# Side-chain swaps in a minibinder against a DUF4426 domain protein

Our target is a bacterial DUF4426 domain-containing protein.

Target sequence: MRTKIAQIALPLLYLFSANLLAENSTTIPGYKIHHNALPTAALDSEVAKAYQIQRSKYRGLLNVSVIKTQAGTTGSPAHAIVQAYATNILGQRIDIPMREVKETGAIYYLGEFRITDRETLNFSIKVKPKGEPRFYKAQLKQQFFID

Starting minibinder: SEKTVRIRLVFPADDPIADFTSPDNPSFEDAMRDLAKSWNADLTIEFIGETDDETVYLVELPPPGFFPFLLLYQMARDTVLAAAQ

Computed backbone of the complex, before any changes:
């Protein structure tokens, strides 16, 4: 009873390669912060519309999720205050207003920002999990390419 | 299905997680299923096939789908790789 190998013939909405490198998370006491950034033009149009994201080759998306860790479990989603900005190589600060999105048992914080070709941005993310007295810091450095 | 997001998840054979994506060692897809269950995510994952160069899964979940998938994928990957150390 073998499963057929269904190659490219499957009706897929989009292809995702698992060639993600390195750490996409920051560990803090009691929590793990998952973060990533991508160009909004990389999103499928239906996805961008559903999340009210403007697709553009000159726009990026920062995605942050806060997971309360507990030994012996997969953790649980946590509400948090999430604040973010990016700094370019000239030291110019780009504020990234973050909004909460909740679905499928998960909580995300999404923020849009401008990008230019070959620009490297250093993201500064501050997270104050609900019920905690302080903000914790996370960082993400990424270079963006436009065509 | 109508309003189901379908994602073809592809692992290259040189990815560190490749040892955990085979039918003989399905730790990654088991972690995905465990996370989906624990988080009440309506997400399914199915092994599609394997070649010398890559392993492929089909992931399905309700629209808009992408960010729930990405989070569960990152968590499953972290869990499996951390356990292997």
């Amino acid at each position: 009873m073998r499963t057929k190998i269904a190659q490219i013939a499957l009706p897929l909405l989009y292809l995702f390669s698992a060639n993600l490198l390195a750490e996409n998370s920051t560990t803090i006491p009691g929590y793990k912060i998952h973060h990533n950034a991508l160009p909004t033009a990389a999103l499928d149009s239906e996805v961008a519309k559903a999340y009210q994201i403007q697709r553009s080759k000159y726009r990026g998306l920062l995605n942050v999720s806060v997971i309360k860790t507990q030994a012996g479990t997969t953790g649980s989603p946590a509400h948090a205050i999430v604040q973010a900005y990016a700094t370019n190589i000239l030291g110019q600060r780009i504020d990234i207003p973050m909004r909460e999105v909740k679905e499928t048992g998960a909580i995300y914080y999404l923020g849009e920002f401008r990008i230019t070709d070959r620009e490297t941005l250093n993201f500064s993310i501050k997270v104050k999990p609900k019920g905690e007295p302080r903000f914790y810091k996370a960082q993400l450095k990424q270079q963006f390419f436009i065509d | 299905s109508e309003k189901t997001v379908r994602i073809r998840l592809v692992f290259p054979a040189d990815d560190p997680i490749a040892d955990f994506t085979s039918p003989d060692n399905p730790s990654f897809e088991d972690a995905m299923r465990d996370l989906a269950k624990s988080w009440n995510a309506d997400l399914t994952i199915e092994f599609i096939g394997e070649t010398d160069d890559e392993t492929v899964y089909l992931v399905e979940l309700p629209p808009p789908g992408f960010f729930p998938f990405l989070l569960l994928y990152q968590m499953a990957r972290d869990t499996v790789l951390a356990a292997a150390q």

Every structure and binding effect described here is a computed prediction rather than a measurement.

## Asp78Glu

We begin in the binder's second helix with Asp78Glu, which is predicted to leave binding about the same. Asp78 only brushes the target's Ser25, Lys32 and His34. Glutamate carries the same charge one methylene further out, and it forms a hydrogen bond to Ser25 and a salt bridge with Lys32.

Why is there no gain? Perhaps these bonds only repay the cost of shedding water and ordering a longer side chain. Packing elsewhere also shows both gains and losses. The starting design remains the current lead.

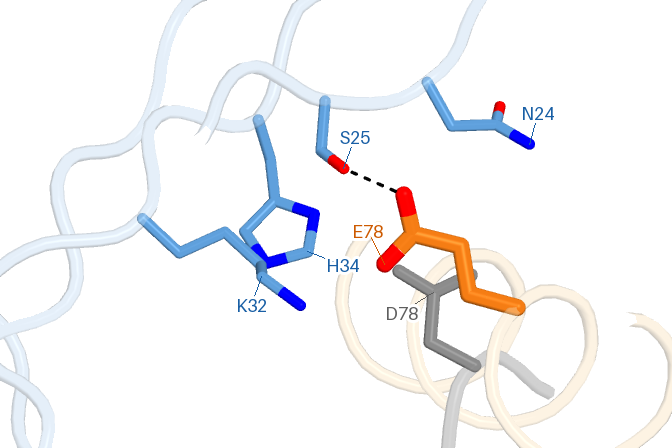
Asp78Glu, with the old side chain in gray, the new one in orange, and target residues including Ser25, Lys32 and His34 in blue. Here and below, any dashes link polar atoms that lie close in one sampled model; only those that persist from model to model count as bonds in the text.

## Arg8Asn

On the binder's first strand, Arg8Asn makes no appreciable difference to predicted binding. Arg8 lies against the target's Leu12 and Leu15, and its backbone pairs with those of Tyr14 and Phe16. Asparagine merely grazes this stretch. Since those contacts can go at so little cost, we might infer that they contribute little to the complex. We keep arginine.

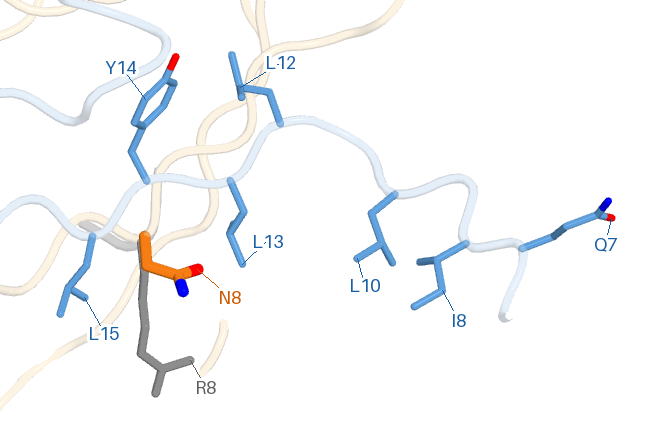
Arg8Asn beside target residues including Leu12, Leu13, Tyr14 and Leu15.

## Ile48Lys

Ile48Lys puts a charge on the binder's second strand, and the predicted stability of the complex is essentially unchanged. Isoleucine has only a glancing contact with the target's Ile5, and lysine finds no lasting partner. The position seems too peripheral for this change of chemistry to matter, and the swap is set aside.

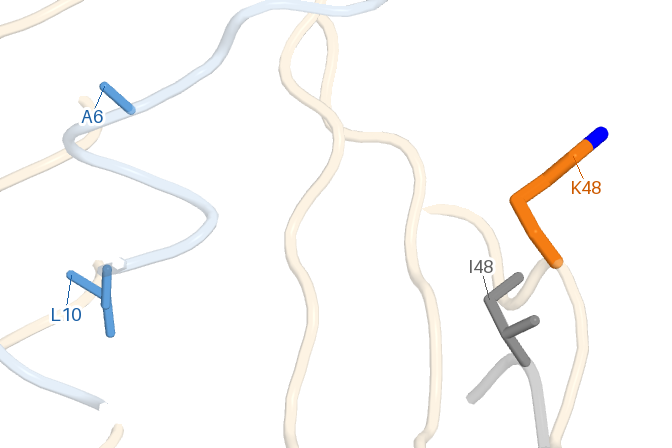
Ile48Lys with the target's Ala6 and Leu10.

## Gln74Asn

Back in the binder's second helix, Gln74Asn is predicted to improve binding greatly. Glutamine rests against the target's Asn24 and His34. Asparagine keeps the His34 contact and makes a hydrogen bond to the target's Asn36, while the binder's Leu71 loses its own contact with His34.

Notice that both side chains end in an amide and differ only in length. The shorter one probably places that amide where it can bond to the target's strand, with less flexibility to give up. This variant becomes the current lead.

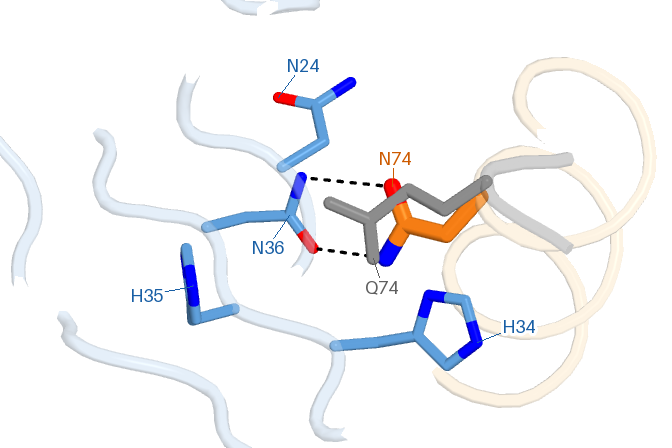
Gln74Asn with the target's Asn24, His34, His35 and Asn36.

## Phe67Trp

Now we enlarge an aromatic ring in the same helix. Phe67Trp is predicted to destabilize the complex severely. Phenylalanine sits among the target's Tyr51, Ile53, Leu61, Asn63, Tyr108 and Leu110, a largely hydrophobic pocket. Tryptophan retains most of these neighbors and adds a hydrogen bond from its backbone to Tyr108, but it loses Ile53.

The contacts alone hardly explain so large a penalty. One possibility is that the bulkier indole cannot seat as deeply as the phenyl ring. Phe67 stays.

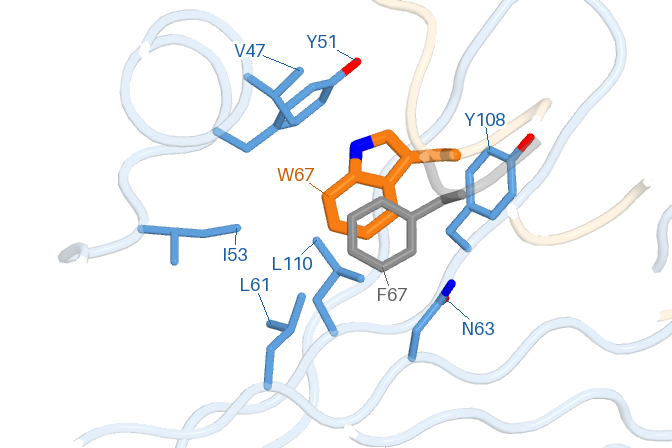
Phe67Trp among target residues including Tyr51, Ile53, Leu61, Tyr108 and Leu110.

## Trp39His

In the binder's first helix, Trp39His is predicted to impair binding. Tryptophan spreads across the target's Ile67 and the loop from Thr74 to Pro77, with a hydrogen bond to Thr74. Histidine preserves that bond, but its packing shrinks to Thr74 alone.

A new hydrogen bond from the binder's Ser38 to the same threonine does not make up the difference. This suggests that the broad face of the indole is what counts here, and the current lead retains it.

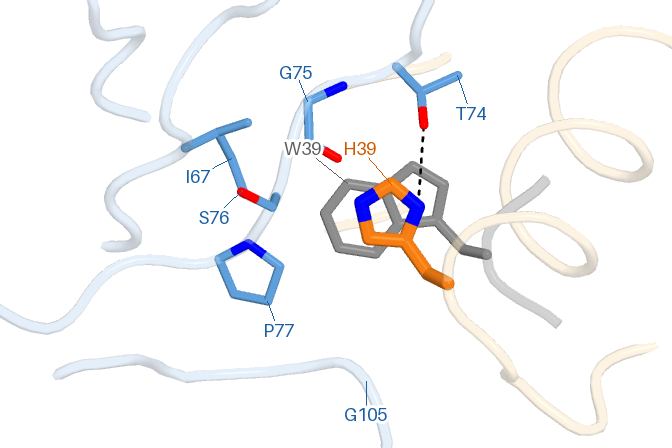
Trp39His beside the target's Ile67, Gly105 and the stretch from Thr74 to Pro77.

## Asn74Tyr

We return to binder position 74 with Asn74Tyr, a swap predicted to destabilize the complex. Tyrosine leans on the target's Asn24 and Asn36, but it gives up asparagine's hydrogen bond to Asn36 and its contact with His34. The binder also shifts on the target.

Both glutamine and tyrosine are longer than asparagine, and both lack that bond, so the site appears to favor a short polar group. We stay with Asn74.

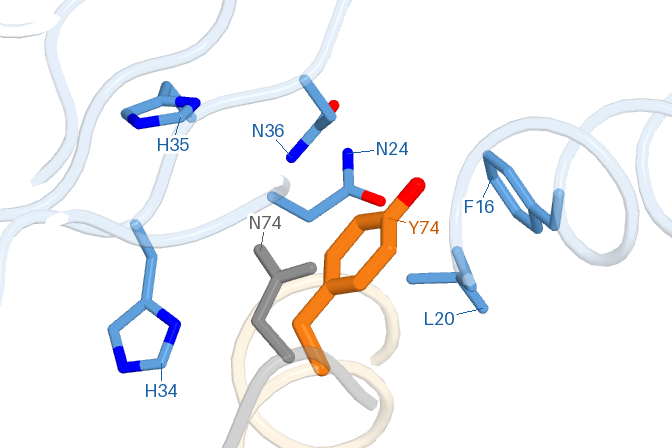
Asn74Tyr with target residues including Asn24, His34 and Asn36.

## Asp78Glu alongside Asn74

Here Asp78Glu is made in a binder that carries Asn74, and in this setting it is predicted to impair binding. In the current lead, Asp78 already has a hydrogen bond to the target's Ser25 and a salt bridge with Lys32. Glutamate reproduces those bonds and adds some packing against the lysine.

Compare the starting design, where the extra length brought new bonds and the swap broke even. Once aspartate can reach, the added methylene may bring mostly flexibility or strain. Aspartate is kept.

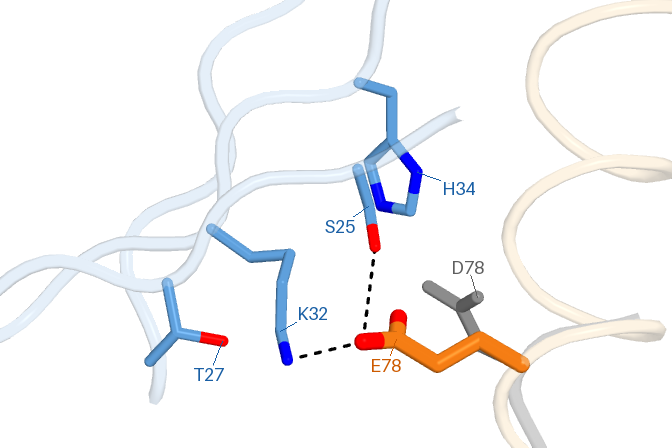
Asp78Glu with the target's Ser25, Thr27, Lys32 and His34.

## Leu70Ser

Leu70Ser, also in the binder's second helix, is predicted to destabilize the complex drastically. Leucine nestles against the target's Phe16, Asn36 and Asn63. With serine, the binder cannot be placed reliably, so we have no new contacts to interpret.

A small hydroxyl side chain would plausibly leave a gap where leucine buries nonpolar surface, and serine is also a poorer helix former. The current lead keeps Leu70.

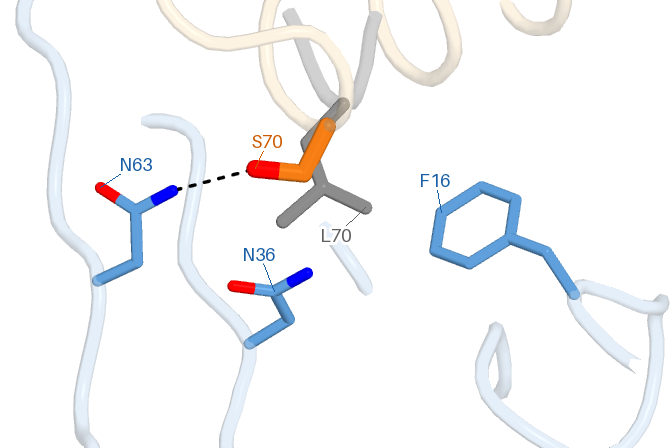
Leu70Ser with the target's Phe16, Asn36 and Asn63.

## Pro64Arg

In the loop leading into the binder's second helix, Pro64Arg is predicted to improve binding. Proline simply rests on the target's Ala50 and Tyr51. Arginine stays against Tyr51, bonds to it through its own backbone, hydrogen-bonds to the backbone of Ala50, and forms a salt bridge with the target's Glu103.

The binder's Val5 also gains contact with the target's Asp44 and Val47, as does the binder's Pro63 with the target's Glu46. The benefit could come from the new polar bonds, from a loop freed of a proline ring, or from both. Arg64 joins Asn74 in the current lead.

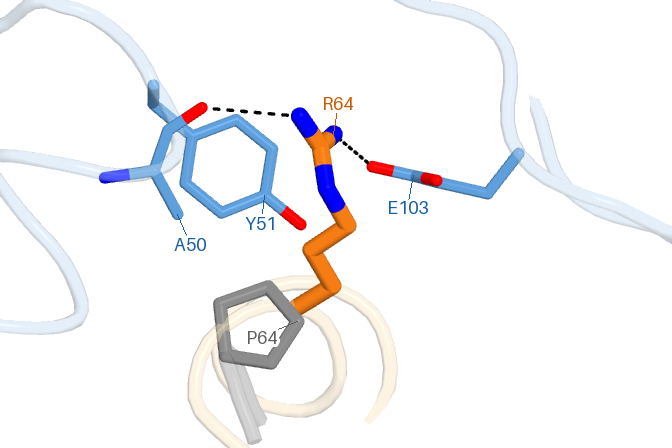
Pro64Arg with the target's Ala50, Tyr51 and Glu103.

## Ser38Glu

With Ser38Glu, in the binder's first helix, predicted binding holds about level. Serine has no persistent target contact, whereas glutamate lies against the target's Thr74 and hydrogen-bonds to it. Elsewhere, the binder's Lys3 gains a salt bridge with the target's Glu46, and the binder's Asn74 a hydrogen bond to the target's Asn24.

Polar groups at the edge of an interface can often bond just as well to water, which may be why these additions bring no clear return. The swap is not carried forward.

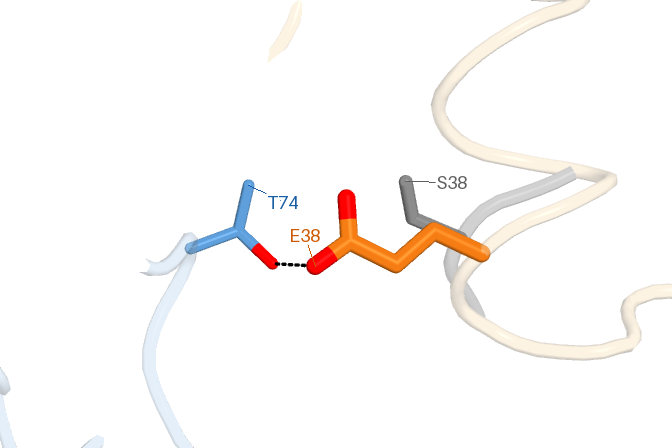
Ser38Glu beside the target's Thr74.

## Phe66Asn

Near the start of the binder's second helix, Phe66Asn is predicted to impair binding severely. The phenyl ring covers a hydrophobic patch formed by the target's Leu38, Leu43 and Val47. The asparagine variant yields no trustworthy bound arrangement.

A small amide would probably cover this patch poorly, and those aliphatic side chains offer it no hydrogen bonds in exchange for lost water. We retain phenylalanine.

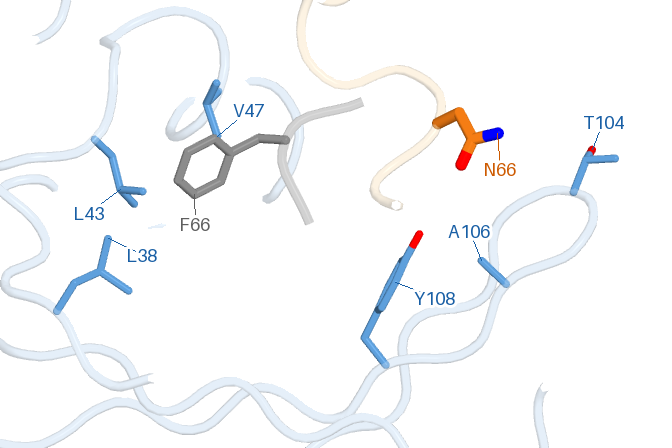
Phe66Asn, superimposed on the earlier design's pose, with target residues including Leu38, Leu43 and Val47.

## Pro68Lys

A little further along that helix, Pro68Lys is predicted to stabilize the complex. Proline sits against the target's Tyr108, while the new residue hydrogen-bonds to that tyrosine through its backbone. Proline has no backbone NH, so the gain may owe more to removing proline than to adding lysine, although no other replacement tests this.

The salt bridge between the binder's Lys3 and the target's Glu46 appears too, but it also accompanies Ser38Glu without clear benefit. Lys68 is added to the current lead.

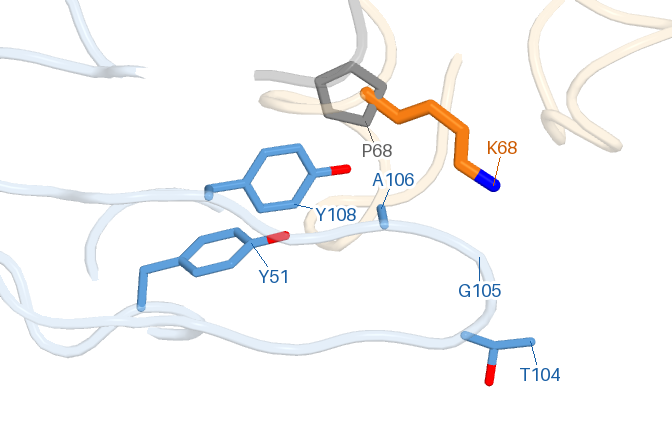
Pro68Lys with target residues including Tyr51, Ala106 and Tyr108.

## Arg77Asn

Arg77Asn, later in the binder's second helix, is predicted to impair binding. Neither side chain has a sustained contact with the target, so direct interactions do not explain the result. The binder does shift, and its Met75 moves from the target's Thr74 to Ile67.

The effect may be indirect, through the lost charge or asparagine's weaker preference for helices. Arg77 remains.

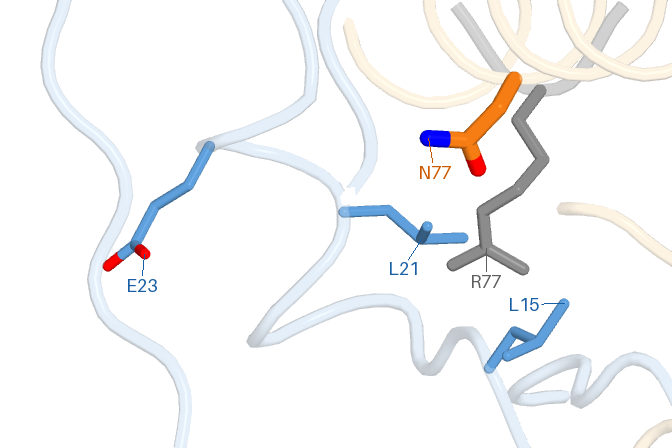
Arg77Asn with the target's Leu15, Leu21 and Glu23.

## Thr4Arg

Near the binder's amino terminus, Thr4Arg is predicted to leave the complex about as stable as before. Neither threonine nor arginine engages the target consistently from this loop position, so the added length and charge apparently find no partner. The current lead is unchanged.

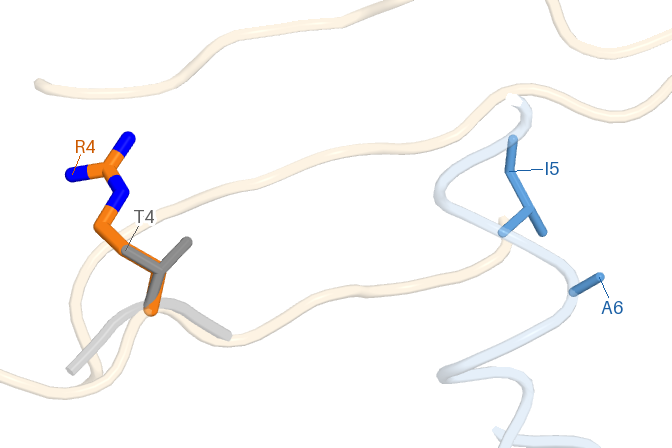
Thr4Arg with the target's Ile5 and Ala6.

## Phe67Arg

Phe67Arg brings a charge to the binder's second helix and is predicted to destabilize the complex greatly. Phenylalanine still occupies the target pocket lined by Tyr51, Ile53, Leu61, Asn63, Tyr108 and Leu110. With arginine, no dependable placement of the binder emerges.

Burying a guanidinium group among mostly nonpolar neighbors is likely to be costly. Taken with the tryptophan variant, this suggests a pocket that selects for both shape and hydrophobicity. Phe67 is retained.

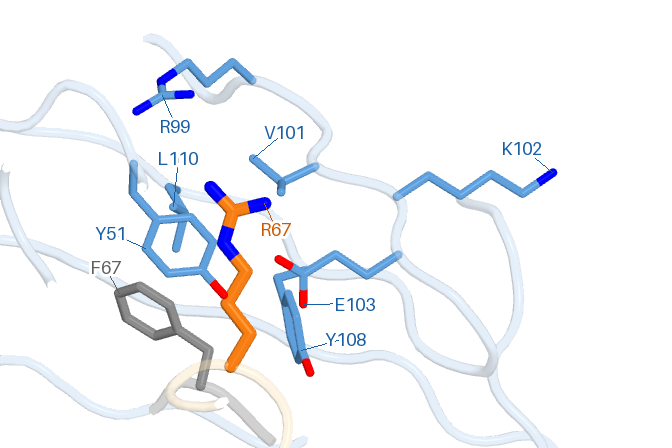
Phe67Arg, overlaid on the earlier design's pose, with target residues including Tyr51, Glu103, Tyr108 and Leu110.

## Pro64Arg, Pro68Lys and Gln74Asn together

The best design of the series carries Pro64Arg, Pro68Lys and Gln74Asn. It is predicted to bind far better than the starting minibinder, and its interface is modelled with confidence.

Final sequence: SEKTVRIRLVFPADDPIADFTSPDNPSFEDAMRDLAKSWNADLTIEFIGETDDETVYLVELPPRGFFKFLLLYNMARDTVLAAAQ

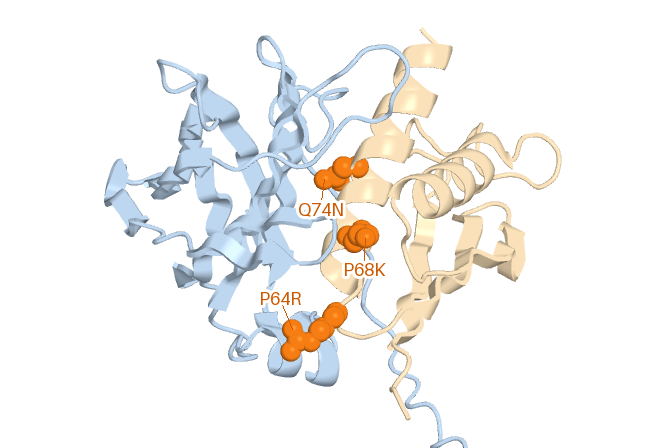
The whole final complex, with the target in pale blue, the binder in pale orange, and side chains that differ from the start as orange spheres.

So what does this target want from a binder? The predictions favor hydrophobic anchors of suitable shape: Phe67 in the pocket around the target's Tyr51, Leu61 and Tyr108, Phe66 on the target's Leu43 and Val47, and Trp39 across the target's Thr74 loop. They also strongly favor leucine over serine at binder position 70, although that leucine is not among the final model's contacts.

Around those anchors, the predictions favor short polar side chains that just reach their partners: the binder's Asn74 for the target's Asn36, and the binder's Asp78 for the target's Ser25 and Lys32. At binder positions 64 and 68 they prefer arginine and lysine to proline, with backbone hydrogen bonds to the target's Tyr51 and Tyr108. Those bonds persist in the final model, while the salt bridge from Arg64 does not.

The changes to avoid, on these predictions, are making the anchors smaller and more polar, putting extra bulk or charge at binder position 67, lengthening Asn74 or Asp78, and trading Arg77 for asparagine. Added charges at the periphery bring little, and the favored binder keeps its hydrophobic anchors while placing its hydrogen bonds close beside them.